The starting design is a nanobody modelled against a tagatose-bisphosphate aldolase from Bacillota. Its CDR3 lies along a target strand, pairing backbone to backbone, while CDR2 rests on a separate stretch of strand.

Target: MKRENDGERTMWKWFRKKRITDGEIELILSGTSKDPDPEGWGNTFLYDILELKTGKIIGRCDLRLGNTKTLYIGGNIGYTVYVPYRGKHTAAKACKLLFDVARGFGVKQLIITCNPDNLASYRTCELAGCTLKEIVPVPLDHELYLQGDRYKAIFIKNLVESTD

Starting binder: QVKLQESGGGLVQPGESLTLSCAVSVRTFRIKLMGWYRQAPGKQREMVASILNNGSAFYLDSVKGRFTVSRDNTKNTVKLQMNSLKPEDTAIYYCNALTFRGADGYDYWGQGTQVTVSS

Predicted structure:
Amino acid sequence: MKRENDGERTMWKWFRKKRITDGEIELILSGTSKDPDPEGWGNTFLYDILELKTGKIIGRCDLRLGNTKTLYIGGNIGYTVYVPYRGKHTAAKACKLLFDVARGFGVKQLIITCNPDNLASYRTCELAGCTLKEIVPVPLDHELYLQGDRYKAIFIKNLVESTD
Amino acid sequence: QVKLQESGGGLVQPGESLTLSCAVSVRTFRIKLMGWYRQAPGKQREMVASILNNGSAFYLDSVKGRFTVSRDNTKNTVKLQMNSLKPEDTAIYYCNALTFRGADGYDYWGQGTQVTVSS
Repeated sequence: MKRENDGERTMWKWFRKKRITDGEIELILSGTSKDPDPEGWGNTFLYDILELKTGKIIGRCDLRLGNTKTLYIGGNIGYTVYVPYRGKHTAAKACKLLFDVARGFGVKQLIITCNPDNLASYRTCELAGCTLKEIVPVPLDHELYLQGDRYKAIFIKNLVESTD
Repeated sequence: QVKLQESGGGLVQPGESLTLSCAVSVRTFRIKLMGWYRQAPGKQREMVASILNNGSAFYLDSVKGRFTVSRDNTKNTVKLQMNSLKPEDTAIYYCNALTFRGADGYDYWGQGTQVTVSS
């Protein structure tokens, strides 16, 4: 019985309010921003990482949409897992959820970067299913150079299905 | 080490204003995101306002129009102007600073400052 257009619009709105979860963690949108510089950090979506079993916020992550020189070095994804909650591959699980979010925006490829000597972050990129593309120097004019970063490992995640 | 120091909390009457301030003691890197979270007794911590280093701000819906976040990048300070305070704004308010360093980042939190709006 499909006679209530309002009921169908309400159900359609419910489908658009998707929970971002793998059954163990859930990403809760906590903020958004837009870098006005068209060559900057793009549109950023900030999430709290909720552990479903405990109801605790155990970290944060973000998705930075865009394809700029800034983002090639800084990456499309950021994360932190708070010290008491580390050791459960939570950052890699969060990355995989962010891949699904990015697919919903029509994004075909994401870049994730870390300092090559940050072994935990390097491992997270591998566990999330990213492929190392290269290790490059941070450009002198990049924001991260000013913060003390000198090299980045550039990991690529292709979001397009393999049959494509 | 990064240290966050809040100030400006207190007891006020409904409709009054407070300004919270937070100084971040960091000299060697830039803070991408600063902001304020609050936690009332028995409730989950919630983001009240945040502001990127480029000035872009985000607010909890219930405080839009009443609260304003601002930052001074030369002093690494963030402020929250809280106008038209209501009893439901009563909480401990925490300063937060987030660094972006490629994929890995760190949250830094202050110890909190109490805001009490009498009912």

Numbering is sequential along each chain, with no antibody scheme applied. All structures and outcomes are computed, and no binder has been made or assayed.

For the binder carrying p.Thr28Ala and p.Asp107Phe, predicted association is disfavored relative to the running best, here the starting design. Thr28 only grazes the target, but Asp107 forms a salt bridge with target Arg60 and a hydrogen bond with Tyr82. Phenylalanine can supply neither, although the variant has no reliable pose to confirm this explanation.

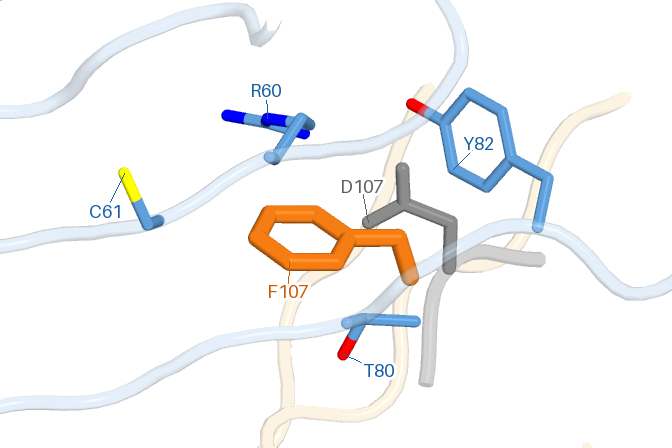
The p.Asp107Phe site by target Arg60 and Tyr82, with the old side chain gray, the new one orange and the target blue. Only one of the repeated predictions is pictured each time, with dashes for its possible hydrogen bonds; some don't hold up in repeat predictions, and the text doesn't count them.

With p.Phe100Val, p.Ala103Ile and p.Tyr106Phe, predicted binding comes out far weaker. In the start, Phe100 lies against target Trp41 and Arg64, Ala103 pairs with the backbones of Tyr79 and Thr113, and Tyr106 is peripheral. Lost packing at 100 or crowding at 103 could be responsible, but the variant's placement is uncertain.

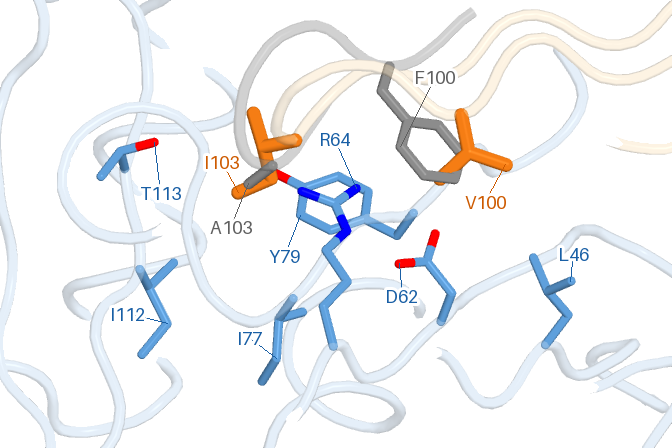
The p.Ala103Ile and p.Phe100Val sites near target Arg64, Tyr79 and Thr113.

The CDR3 mutation p.Asp107Gly is predicted to weaken binding greatly. No dependable pose emerges, but removing the carboxylate that holds target Arg60 and Tyr82 is a plausible cause.

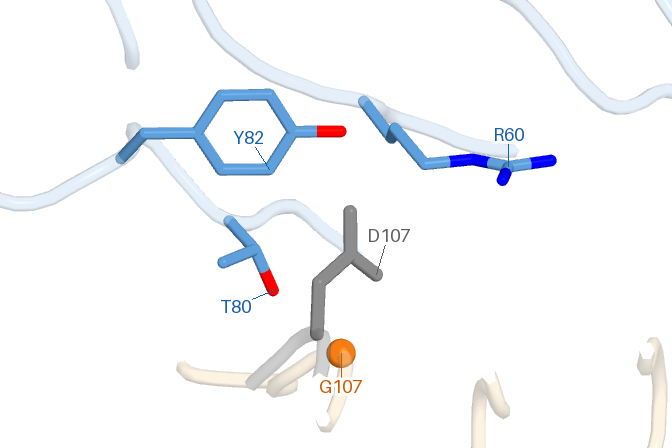
The p.Asp107Gly site beside target Arg60, Thr80 and Tyr82.

Together, p.Ala103Ser, p.Asp104Phe and p.Asp107Gly likely favor complex formation by a wide margin, and this design becomes the running best. Ser103 keeps the backbone pairing and adds side-chain hydrogen bonds to the backbone of target Ile77 and Thr113. Phe104 trades a hydrogen bond with Asn118 for packing on Tyr79, while Gly107 hardly makes contact. Elsewhere, binder Ser50 and Asn54 gain hydrogen bonds and CDR1 loses some packing. Since Gly107 alone is unfavorable, its companions apparently change what the loop needs.

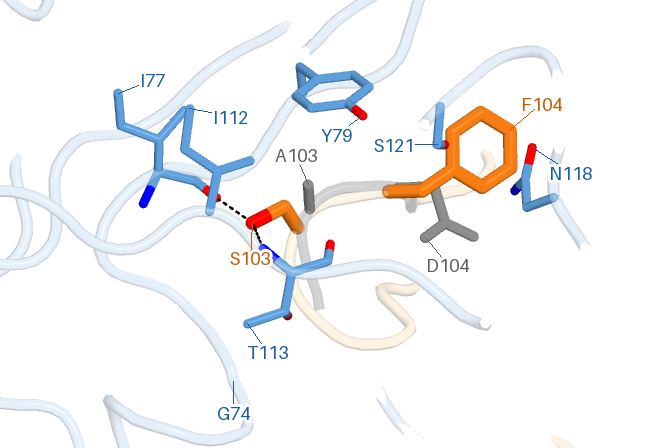
The p.Ala103Ser and p.Asp104Phe sites among target Ile77, Tyr79, Thr113 and Asn118.

For the binder carrying the reversion p.Ser103Ala, predicted association is strongly disfavored relative to the running best. Although the pose is unresolved, this trial isolates the serine hydroxyl, which probably anchors the loop to the target backbone at Ile77 and Thr113.

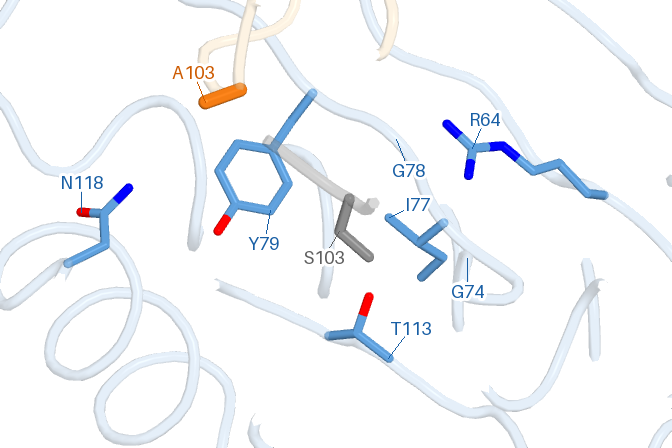
The p.Ser103Ala variant laid onto the earlier pose, near target Ile77, Tyr79 and Thr113.

With p.Ser50His and p.Phe58Ala, modelled binding comes out much weaker. Ser50 hydrogen-bonds to the backbone of target Ser30, and Phe58 covers Leu29, Ser30 and Gly31. Stripping that cover or enlarging its neighbor may unseat CDR2, but the variant cannot be placed reliably.

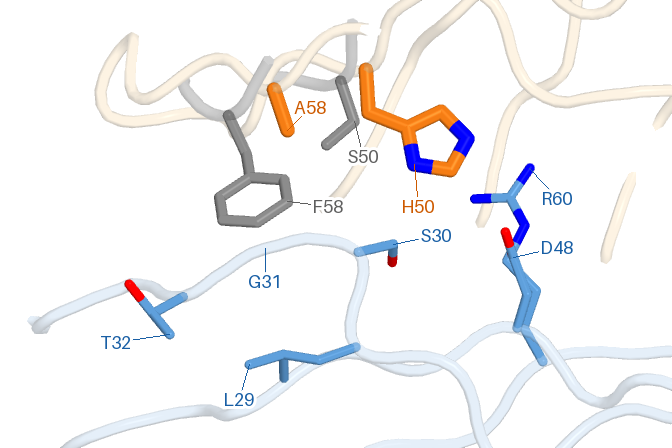
The p.Phe58Ala and p.Ser50His sites by target Leu29, Ser30 and Gly31.

The CDR1 mutation p.Leu33Val is predicted to strengthen binding and is carried forward. Leu33 leans on target Arg60 in the running best, whereas the shorter valine meets Leu46, perhaps a better nonpolar match. In the framework, Gln44 gains a hydrogen bond to the backbone of target Thr54, and Tyr37 loses one to Arg60.

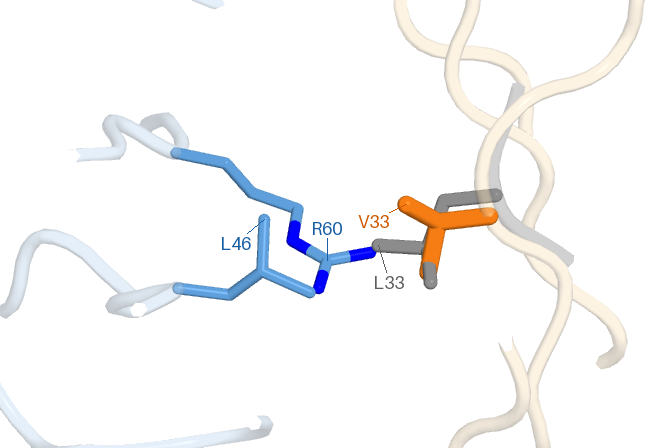
The p.Leu33Val site with target Leu46 and Arg60.

The combination p.Arg101Lys, p.Gly102Ser and p.Gly107Asp likely disfavors complex formation strongly. Asp107 regains its bonds to target Arg60 and Tyr82, and Ser102 reaches Lys152. However, Lys101 lacks the arginine's salt bridge to Asp149 and hydrogen bond to the Gln147 backbone. Binder Lys32 also approaches the like-charged target Arg64, and framework packing is lost. These costs appear to outweigh the gains.

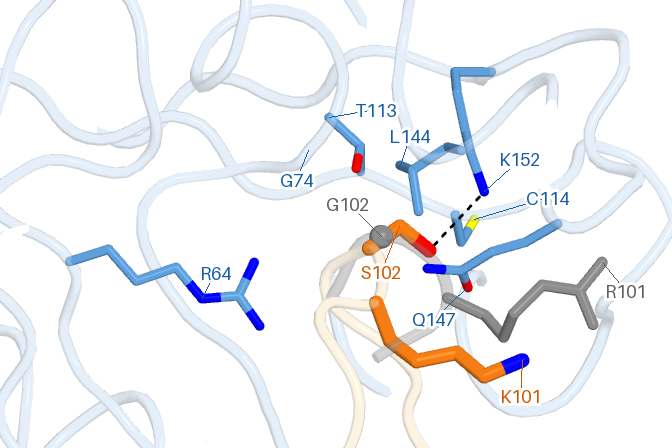
The p.Gly102Ser and p.Arg101Lys sites near target Arg64, Gln147 and Lys152.

For the binder carrying p.Asn96Ala and p.Phe104Leu, predicted association is strongly disfavored. Alanine cannot reproduce the hydrogen bonds from Asn96 to target Arg60 and Tyr82, and leucine offers Tyr79 no ring. Either could matter, and no trustworthy pose distinguishes them.

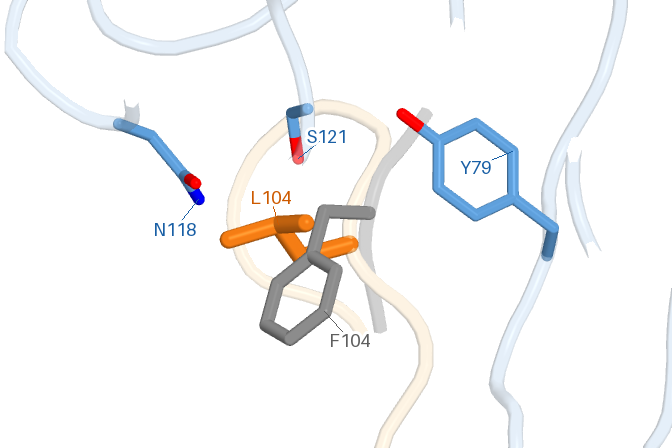
The p.Phe104Leu variant laid onto the earlier pose, near target Tyr79, Asn118 and Ser121.

With p.Phe100Val and p.Gly107Ser, computed binding comes out far weaker. Val100 touches target Trp41 instead of Asp62 and Arg64, where the ring lies in the running best. Ser107 settles against Tyr82, which loses its hydrogen bond from binder Asn96. Both sites may contribute.

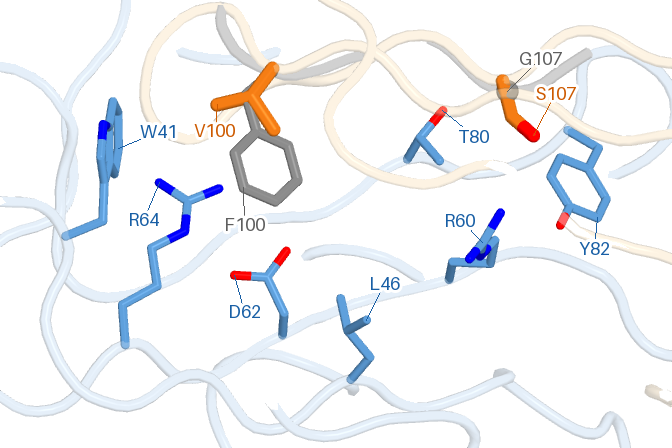
The p.Phe100Val and p.Gly107Ser sites with target Trp41, Asp62, Arg64 and Tyr82.

The CDR mutations p.Asn54Arg, p.Asn96Ala and p.Leu98Ile are predicted to weaken binding greatly. Arg54 rests on target Pro36, giving up hydrogen bonds to Ser33 and the Lys34 backbone, and Ala96 gives up those to Arg60 and Tyr82. New packing of Ile98 on Arg60 seemingly cannot compensate.

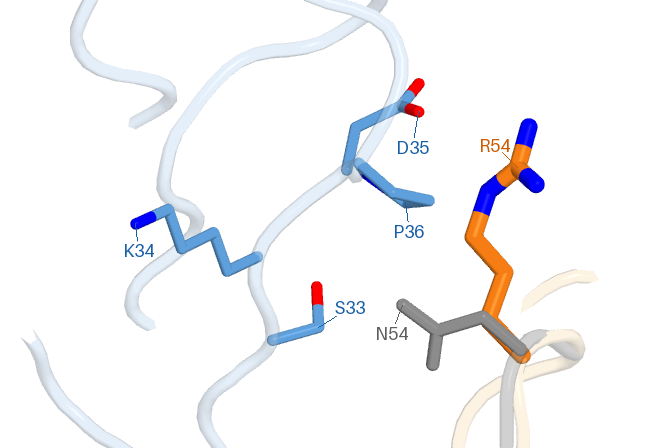
The p.Asn54Arg site by target Ser33, Lys34 and Pro36.

The pair p.Ser50His and p.Phe100Tyr likely disfavors complex formation markedly. His50 keeps the bond to the backbone of target Ser30, and Tyr100 adds one to Asp62, so the local contacts do not explain the result. Binder Gln44, Leu52 and Asn54 lose contacts, suggesting a shift in seating.

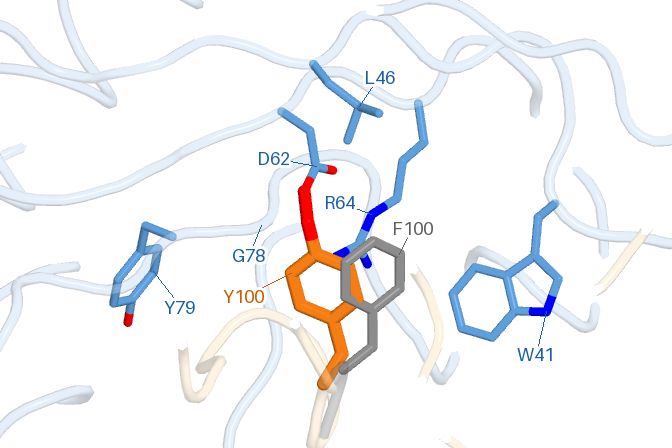
The p.Phe100Tyr site among target Asp62, Arg64 and Gly78.

For the binder carrying p.Asn53Asp and p.Thr99Tyr, predicted association is favored, and both mutations are kept. Neither position holds a lasting contact before or after, so the benefit is presumably indirect. Binder Phe100 extends onto target Gly78 and Tyr79, and Ser103 onto Ile112, while Leu52 and Asn54 loosen their hold.

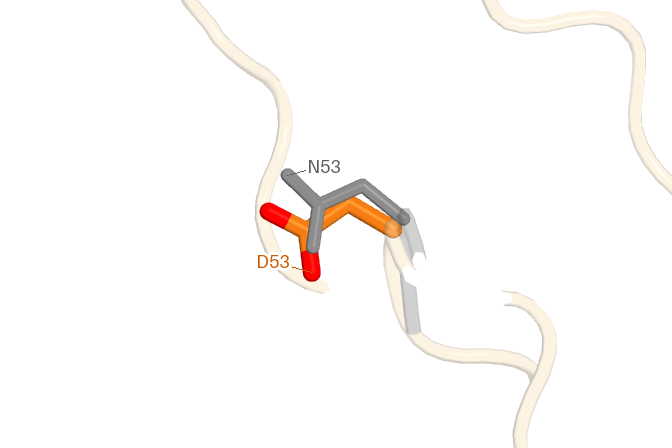
The p.Asn53Asp site, with no target residue close enough to draw.

With p.Leu52Gly and p.Phe100Trp, predicted binding comes out about equal to the running best, which is retained. Gly52 abandons only glancing contacts. Trp100 preserves the ring's packing, reaches target Cys61 and hydrogen-bonds to Asp62. Both changes may be neutral, or they may cancel.

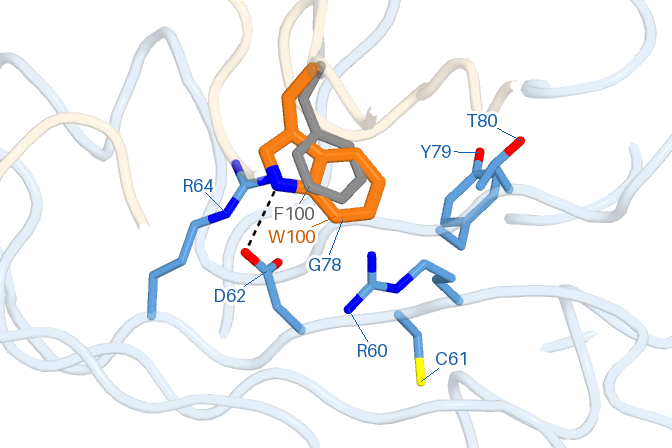
The p.Phe100Trp site with target Cys61, Asp62, Arg64 and Tyr79.

The CDR3 mutation p.Gly107Leu is predicted to weaken binding greatly. Leucine packs against target Gly59, Arg60, Thr80 and Tyr82, yet binder Asn96 loses its bond to Tyr82, and Tyr37 and Gln44 lose contacts too. Nonpolar bulk here probably displaces more useful interactions.

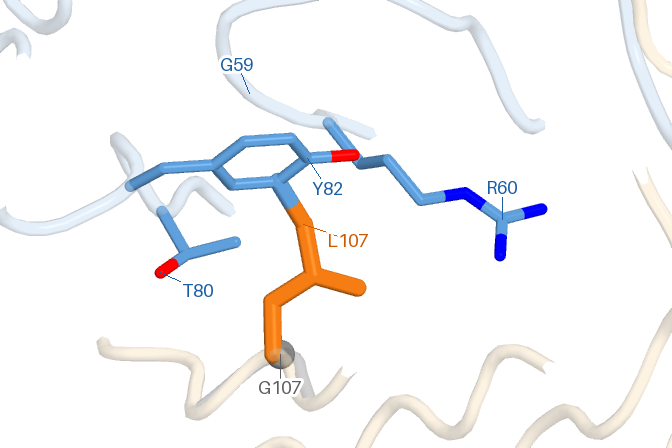
The p.Gly107Leu site against target Gly59, Arg60, Thr80 and Tyr82.

The best design overall carries p.Leu33Val, p.Asn53Asp, p.Thr99Tyr, p.Ala103Ser, p.Asp104Phe and p.Asp107Gly. It has a confidently modelled interface and is predicted to bind far better than the start.

Final binder: QVKLQESGGGLVQPGESLTLSCAVSVRTFRIKVMGWYRQAPGKQREMVASILDNGSAFYLDSVKGRFTVSRDNTKNTVKLQMNSLKPEDTAIYYCNALYFRGSFGYGYWGQGTQVTVSS

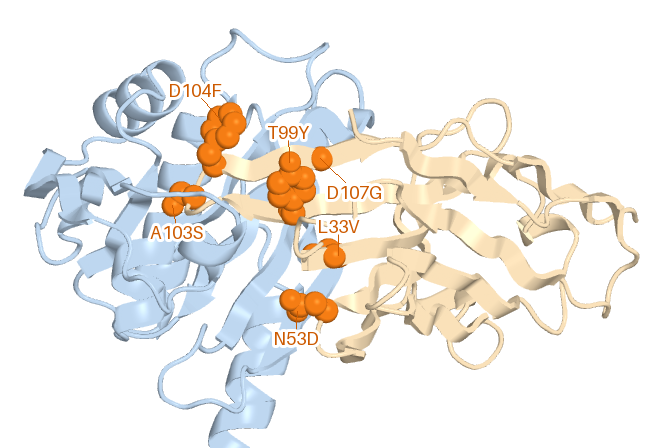
The final complex, with the target pale blue, the binder pale orange and side chains that differ from the start as orange spheres.

The predictions favor a CDR3 that pairs with the backbone of target Tyr79 and Thr113, with serine at binder position 103 bonding to Ile77 and Thr113. Valine at 33, against target Leu46, also has support from an isolated change. Evidence from combined mutations favors a ring at 100 over Asp62 and Arg64, Arg101 facing Asp149, Asn96 bonding to Arg60 and Tyr82, and Phe104, which ends up against Asn118. In CDR2, it favors a small polar Ser50 and an aromatic Phe58 over target Leu29 to Gly31.

The changes to avoid are removing the hydroxyl at 103 and placing nonpolar bulk at 107, and probably shrinking 96 or 100 or putting histidine at 50. Position 107 depends on context: aspartate is preferred in the starting loop, and glycine is favored only in designs that also carry Ser103 and Phe104.